Binder mutations at the surface of a DUF6197 family protein

The target was a DUF6197 family protein from Bradyrhizobium sp. SZCCHNS3053.

Target sequence: MRKISELLTDARAIIEDKSHWTQEAHARRANGDAVFADDPGAVCFCADGAMRRAAGTTTNAKTGKLIHDDADSQYMSARNYMHVAALRVSGRAAYMGINDGDFDVPGMDPHTAILAVFSAAIDRAKSAEEIGFNGPGSA

Starting minibinder sequence: MLDLTEKEAVQIVKGQLEFLKNDPDDRGAYNFLISVMKYLIKNSKDEELKKKMIEIKKEAIKKYG

Co-folded model of the target and the binder:
Amino acid sequence: MRKISELLTDARAIIEDKSHWTQEAHARRANGDAVFADDPGAVCFCADGAMRRAAGTTTNAKTGKLIHDDADSQYMSARNYMHVAALRVSGRAAYMGINDGDFDVPGMDPHTAILAVFSAAIDRAKSAEEIGFNGPGSA
Amino acid sequence: MLDLTEKEAVQIVKGQLEFLKNDPDDRGAYNFLISVMKYLIKNSKDEELKKKMIEIKKEAIKKYG
């Protein structure tokens, strides 16, 4: 089972190239259509979509909800690290608000800001893992 | 969790409640919320905050559990 810091690193890598990053949708096809993060045609992702994709989550196409499995559990843990990191980077735990530009993070555009959130989340996850804590995002 | 300040923990509680208001089935938000409130109840020296967290936790379990 992959460490949460590795999941976060993989998610960050997906969107490090701005052309693979998007706003207002989990993912998009090349034509700009909003799709689920597990859509085989997805070429760009928001921060949340990137975590869903990196974790290997599966979306129930009928309900739009994630299938509850180990991938979903790992994604939820990674998301908790992102909430704390967003709070520390911006004063608000709403990391998707940072991704979508819903509020300003001084000195950073939304893409730069969300990468900074990932980096802070990764650092915190690594620190927790060094002391032997690999649990869900409950810390 | 041990590395959260009390102020940060309160902000996380508020945020997870907002997530659950918008998606009551979000198990990650629910589990994180409960964990942070348990931390505050166990560790805070602010008795009024602890009383508030006990009541919020009770309602959250009833509504979203």
């Amino acid at each position: 089972m992959r460490k949460i810091s590795e999941l976060l690193t993989d998610a960050r890598a997906i969107i490090e190239d701005k052309s693979h990053w998007t706003q207002e949708a989990h993912a998009r096809r090349a034509n700009g259509d909003a799709v689920f993060a597990d859509d085989p045609g997805a070429v760009c992702f928001c921060a949340d979509g990137a975590m869903r994709r990196a974790a290997g989550t599966t979306t129930n196409a009928k309900t739009g909800k994630l299938i509850h499995d180990d991938a979903d559990s790992q994604y939820m843990s990674a998301r908790n690290y992102m909430h704390v990191a967003a709070l520390r980077v911006s004063g608000r735990a709403a990391y998707m608000g940072i991704n979508d530009g819903d509020f300003d993070v001084p000195g950073m555009d939304p893409h730069t800001a969300i990468l900074a959130v990932f980096s802070a989340a990764i650092d915190r996850a690594k620190s927790a893992e060094e002391i032997g804590f690999n649990g869900p995002g409950s810390a | 969790m041990l590395d959260l300040t009390e102020k940060e923990a309160v902000q996380i509680v508020k945020g997870q409640l907002e997530f659950l208001k918008n998606d009551p089935d979000d198990r990650g938000a629910y589990n994180f919320l409960i964990s942070v409130m348990k931390y505050l109840i166990k560790n805070s020296k602010d008795e009024e905050l602890k009383k508030k967290m006990i009541e919020i936790k009770k309602e959250a379990i009833k509504k979203y559990g």

All structures were computer models, and effects on binding were predicted by scoring them rather than measured.

The first variant, L4D, was inferior by the score to the starting design. In the binder's N-terminal loop, L4 had rested against V84 on a target helix, whereas the aspartate variant could not be placed reliably on the target. A short, charged side chain is probably a poor partner for valine, which offers nothing to replace the water around a carboxylate. The starting sequence remained the working design.

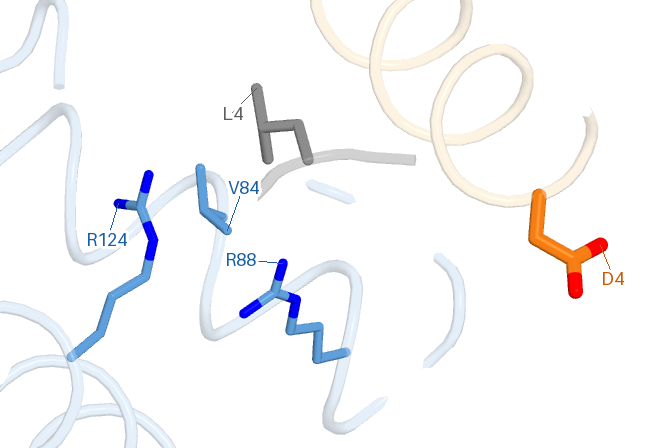
L4D laid onto the earlier design's pose near target V84, R88 and R124, with the old side chain gray, the new one orange and target residues blue. In every panel, a dashed line is a polar contact in that particular model; a bond that most other predictions lack is treated as absent in the text.

The calculation disfavored the double mutation Q16N/S35E. Q16, in the binder's first helix, had only grazed target H83, and S35, in the second helix, had no lasting partner. With the amide shortened and a negative charge added, the model found no convincing binding arrangement. Such sparse contacts did not reveal which mutation was responsible.

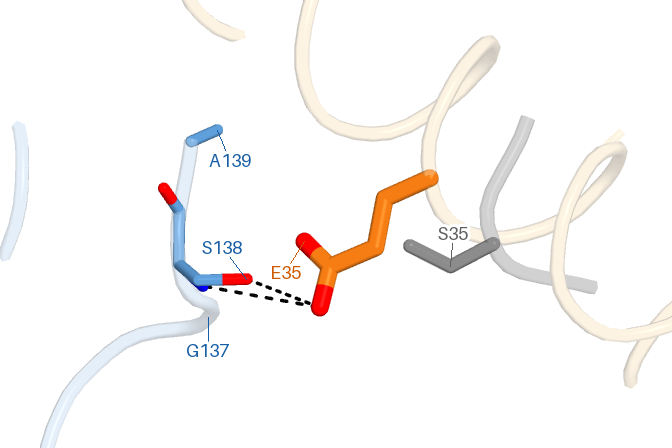
The S35E mutation, with target G137, S138 and A139.

E8Y was predicted to be deleterious. From the first helix, binder E8 had lain against target L87 while forming a salt bridge with target R88, and the variant's position on the target was uncertain. Glutamate suits such a site because its methylene groups can touch a leucine while its tip pairs with an arginine. Tyrosine offers nonpolar surface but no negative charge, so the loss of the salt bridge was a likely cause.

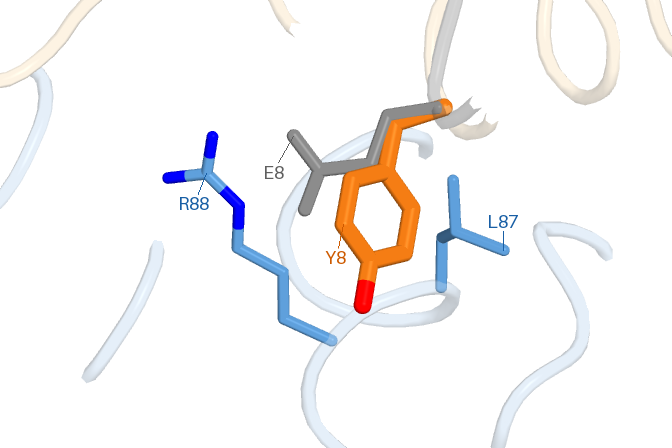
E8Y superimposed on the earlier design's pose, beside target L87 and R88.

F32Q, in the second helix, was disfavored by the calculation. The phenylalanine had contacted target N80 and G137, and with glutamine no dependable complex emerged. Although an amide could in principle hydrogen-bond to asparagine, the broad, flat ring may have supplied packing that a flexible polar chain could not.

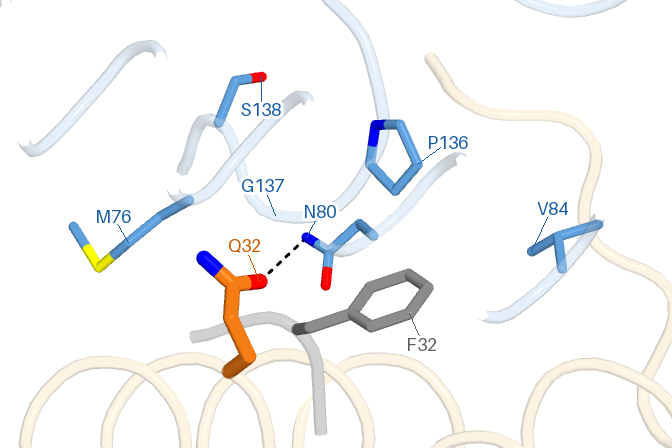
F32Q among target M76, N80, V84, P136, G137 and S138.

The variant F32T was inferior to the working design by the score. Its binding mode was unresolved, leaving no clear replacement for the ring's contacts with target N80 and G137. Threonine is small, partly polar and branched close to the backbone, so it may have both fallen short of the target and weakened the helix.

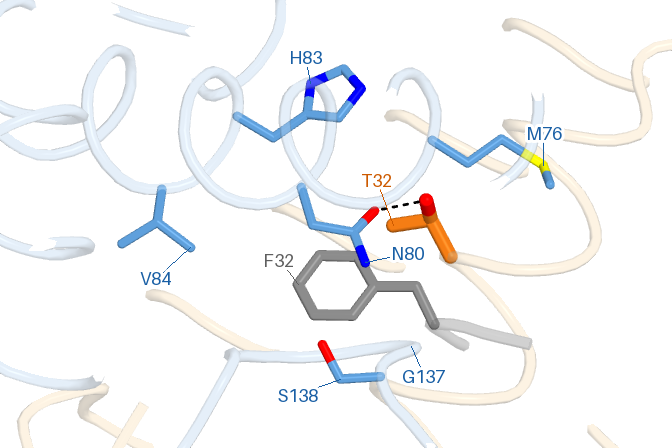
F32T with target M76, N80, H83, V84, G137 and S138.

Together, M1D/D26W were predicted to be deleterious. Both positions lay in binder loops, where M1 had touched target A139 and D26 had formed a salt bridge with target R79. The model could not dock this variant with confidence. Trading the charge pair for a bulky indole was a plausible cost, although the new acid at the N-terminus could also have contributed.

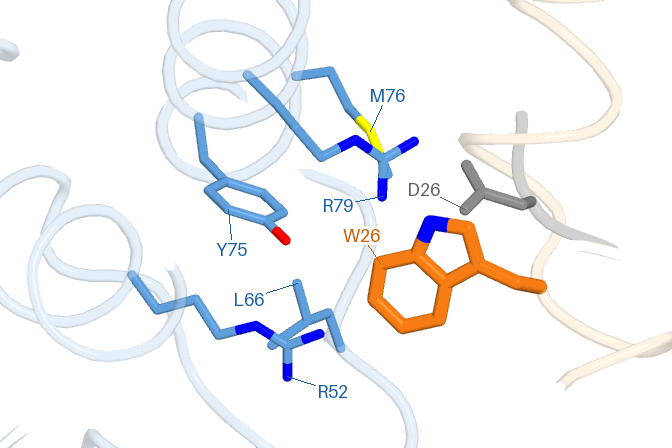
The D26W mutation near target R52, L66, Y75, M76 and R79.

The calculation disfavored F32V. Where phenylalanine had met target N80 and G137, valine gave no trustworthy interface to inspect. Valine has nearly the shape of threonine but is wholly nonpolar, which suggested that hydrophobic character alone was not enough at this position.

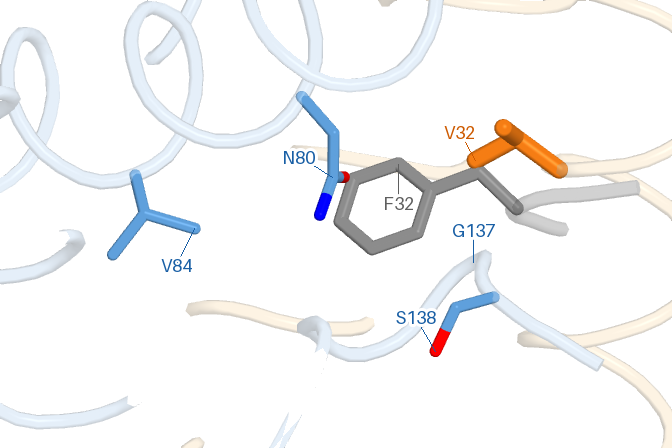
F32V beside target N80, V84, G137 and S138.

F32L proved inferior by the score. The packing against target N80 and G137 again gave way to an ill-defined complex. Leucine is larger than valine and is comfortable in a helix, so neither polarity nor poor helix formation could explain all these substitutions. A need for the size and flat shape of the phenyl ring was the simpler inference.

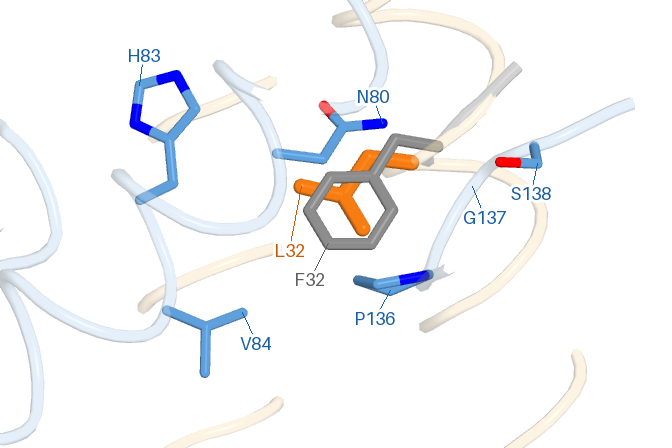
F32L with target N80, H83, V84, P136, G137 and S138.

The single mutation D26Q was predicted to be deleterious. It removed the loop carboxylate that had paired with target R79, and the binder no longer took up a well-defined position. Glutamine can accept a hydrogen bond from arginine but cannot balance its charge. This pointed to a role for the acid at position 26, consistent with the earlier variant containing D26W.

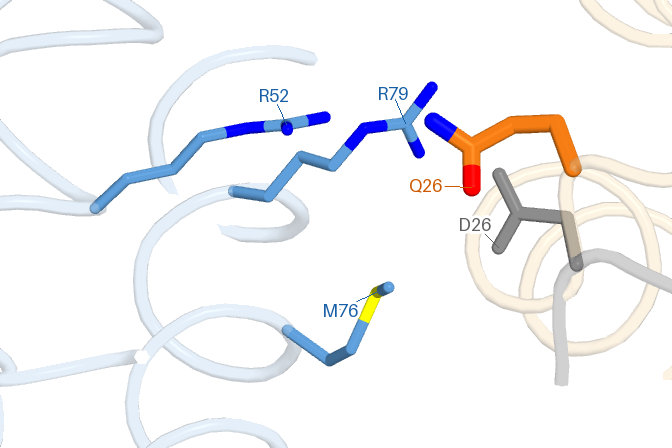
D26Q near target R52, M76 and R79.

Q16M was strongly favored by the calculation. Glutamine at this first-helix position had barely reached target H83, whereas methionine packed against it. A flexible, polarizable thioether can fit closely over a histidine ring without the cost of burying an amide, which probably accounted for the gain. This variant became the working design.

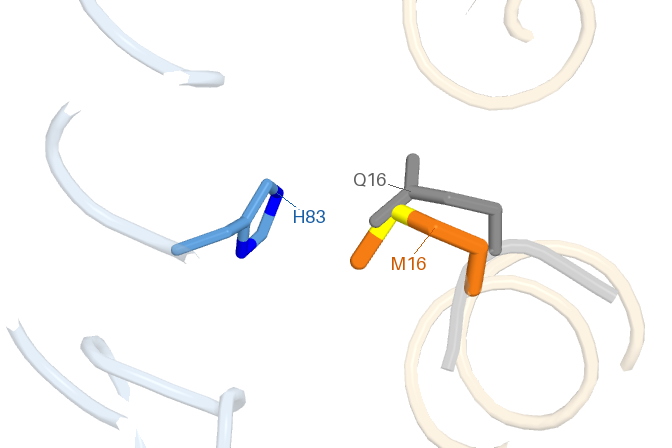
Q16M and target H83.

Added to that design, L2H was predicted to be beneficial. L2, in the N-terminal loop, had made no persistent contact, but histidine lay against target F133. An imidazole can pack with an aromatic ring while tolerating water better than leucine does, which may have suited a position so near the end of the chain. The mutation was carried forward.

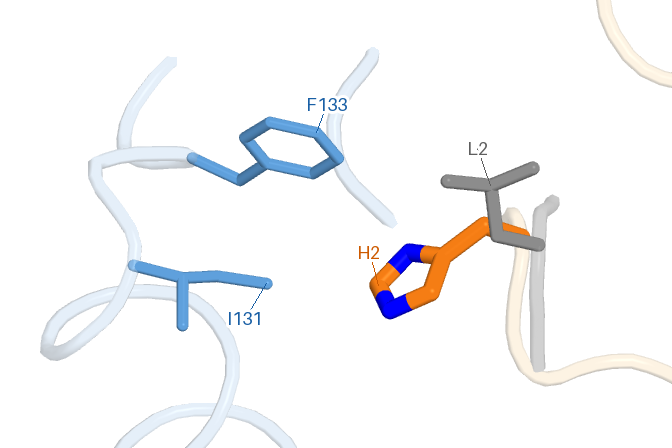
L2H with target I131 and F133.

The variant K14E/F19L was superior by the score and became the working design. Both positions lay in the first helix, and residue 14 had no stable target contact as either lysine or glutamate. Residue 19 changed partners, from target H83 as phenylalanine to target M96 as leucine. Elsewhere, binder M1, D3 and I12 gained packing against target A139, R124 and H83, respectively, while binder F32 lost a contact with target A139.

The smaller leucine may have fitted well against methionine while allowing I12 to settle on the histidine. However, the charge reversal at position 14 could have influenced the helix or its long-range electrostatics, so neither mutation could be credited alone.

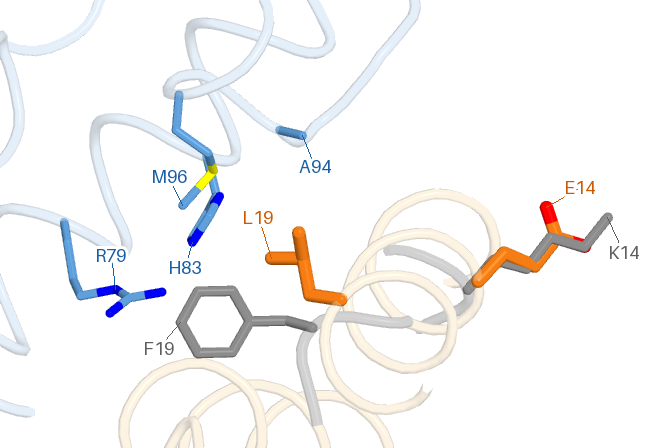
F19L and K14E, with target R79, H83, A94 and M96.

L19Y was disfavored by the calculation. Tyrosine still touched target M96, but binder I12 lost its packing on target H83, and binder F32 regained its contact with target A139. Restoring an aromatic ring thus reversed part of the rearrangement seen with K14E/F19L. A bulky residue here probably altered how the helices sat on the target, even though its own partner was unchanged. Leucine was retained.

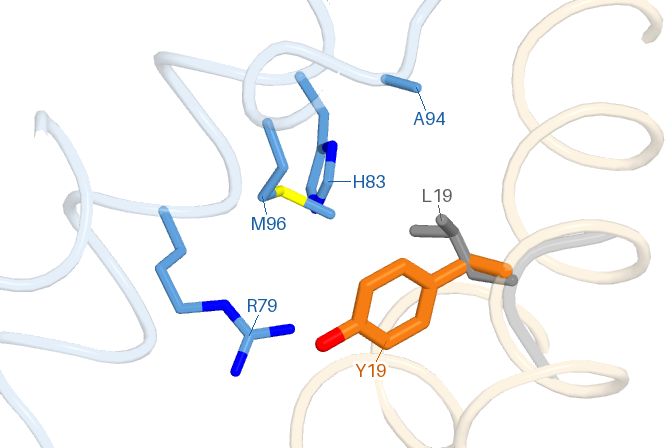
L19Y beside target R79, H83, A94 and M96.

The calculation favored K38N, in the second helix, and it joined the working design. Neither lysine nor asparagine made steady contact with the target, so the contacts did not explain the gain. An indirect effect of removing a positive charge was possible but remained a conjecture.

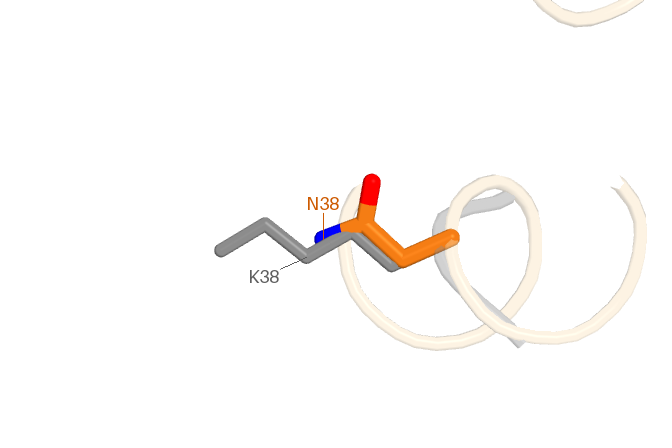
K38N, with no target residue close enough to be drawn.

D25K/F32W was predicted to be strongly deleterious. Binder loop residue D25 had only brushed target K65, while F32 by now nestled against target N80, H83 and V84. No reliable placement was found for the variant. Tryptophan may have been too large for a site that accommodated phenylalanine, and the new lysine may have been repelled by target K65, but the two effects could not be separated.

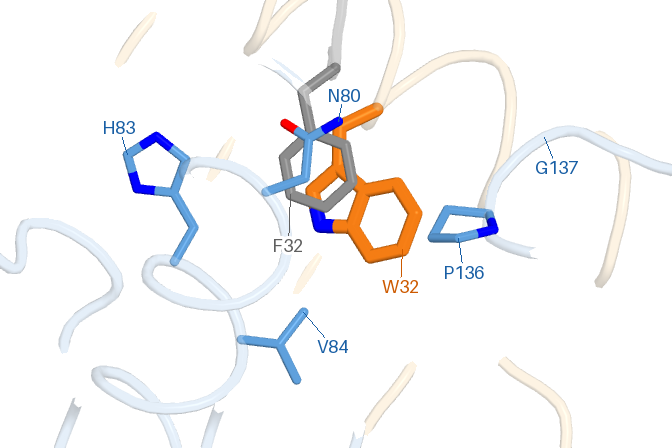
The F32W mutation among target N80, H83, V84, P136 and G137.

By the score, E8P was far inferior to the working design. Glutamate had still provided packing on target L87 and a salt bridge to target R88, and with proline the model lost confidence in the complex. As with tyrosine, the missing charge was a likely cost. Proline also lacks a backbone amide hydrogen and may have distorted the first helix.

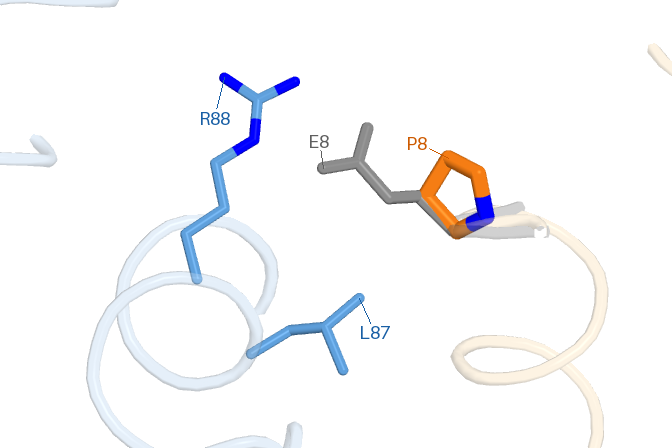
E8P laid onto the earlier design's pose, with target L87 and R88.

The best design overall carried L2H/K14E/Q16M/F19L/K38N. It was far superior to the starting design by the score, and its interface was predicted with confidence.

Final sequence: MHDLTEKEAVQIVEGMLELLKNDPDDRGAYNFLISVMNYLIKNSKDEELKKKMIEIKKEAIKKYG

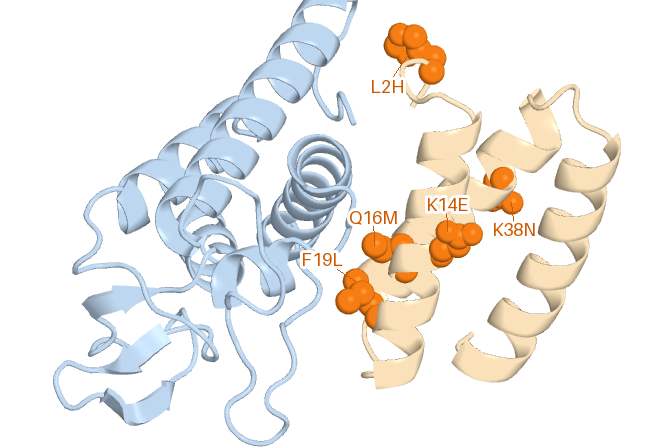
The whole final complex, with the target pale blue, the binder pale orange and side chains that differ from the start as orange spheres.

Overall, the predictions favored a binder that covered the target's helical patch of N80, H83, V84 and L87 with well-fitted, mostly nonpolar side chains. In the final model, binder L4 met target V84, binder Q11 met target L87, and binder I12 spanned target H83, V84 and L87. Methionine at position 16, against target H83, gave the clearest single gain. Position 19 preferred leucine to tyrosine against target M96, and position 32 did best with phenylalanine against target N80, H83 and V84. Histidine at position 2 and asparagine at position 38 were also favored, although neither was among the main final contacts.

Around that patch, the models favored complementary charges. Binder D3 paired with target R88 and R124 and also made a backbone hydrogen bond with R88, binder E8 paired with target R88, and binder D26 with target R79. Binder R27, although never mutated, ended up forming a salt bridge with target D72, a hydrogen bond with target H68 and packing against target H68 and M76. The predictions argued against removing the acids at positions 8 and 26, putting aspartate at position 4, enlarging residue 19 to tyrosine, or exchanging F32 for a polar or smaller aliphatic side chain.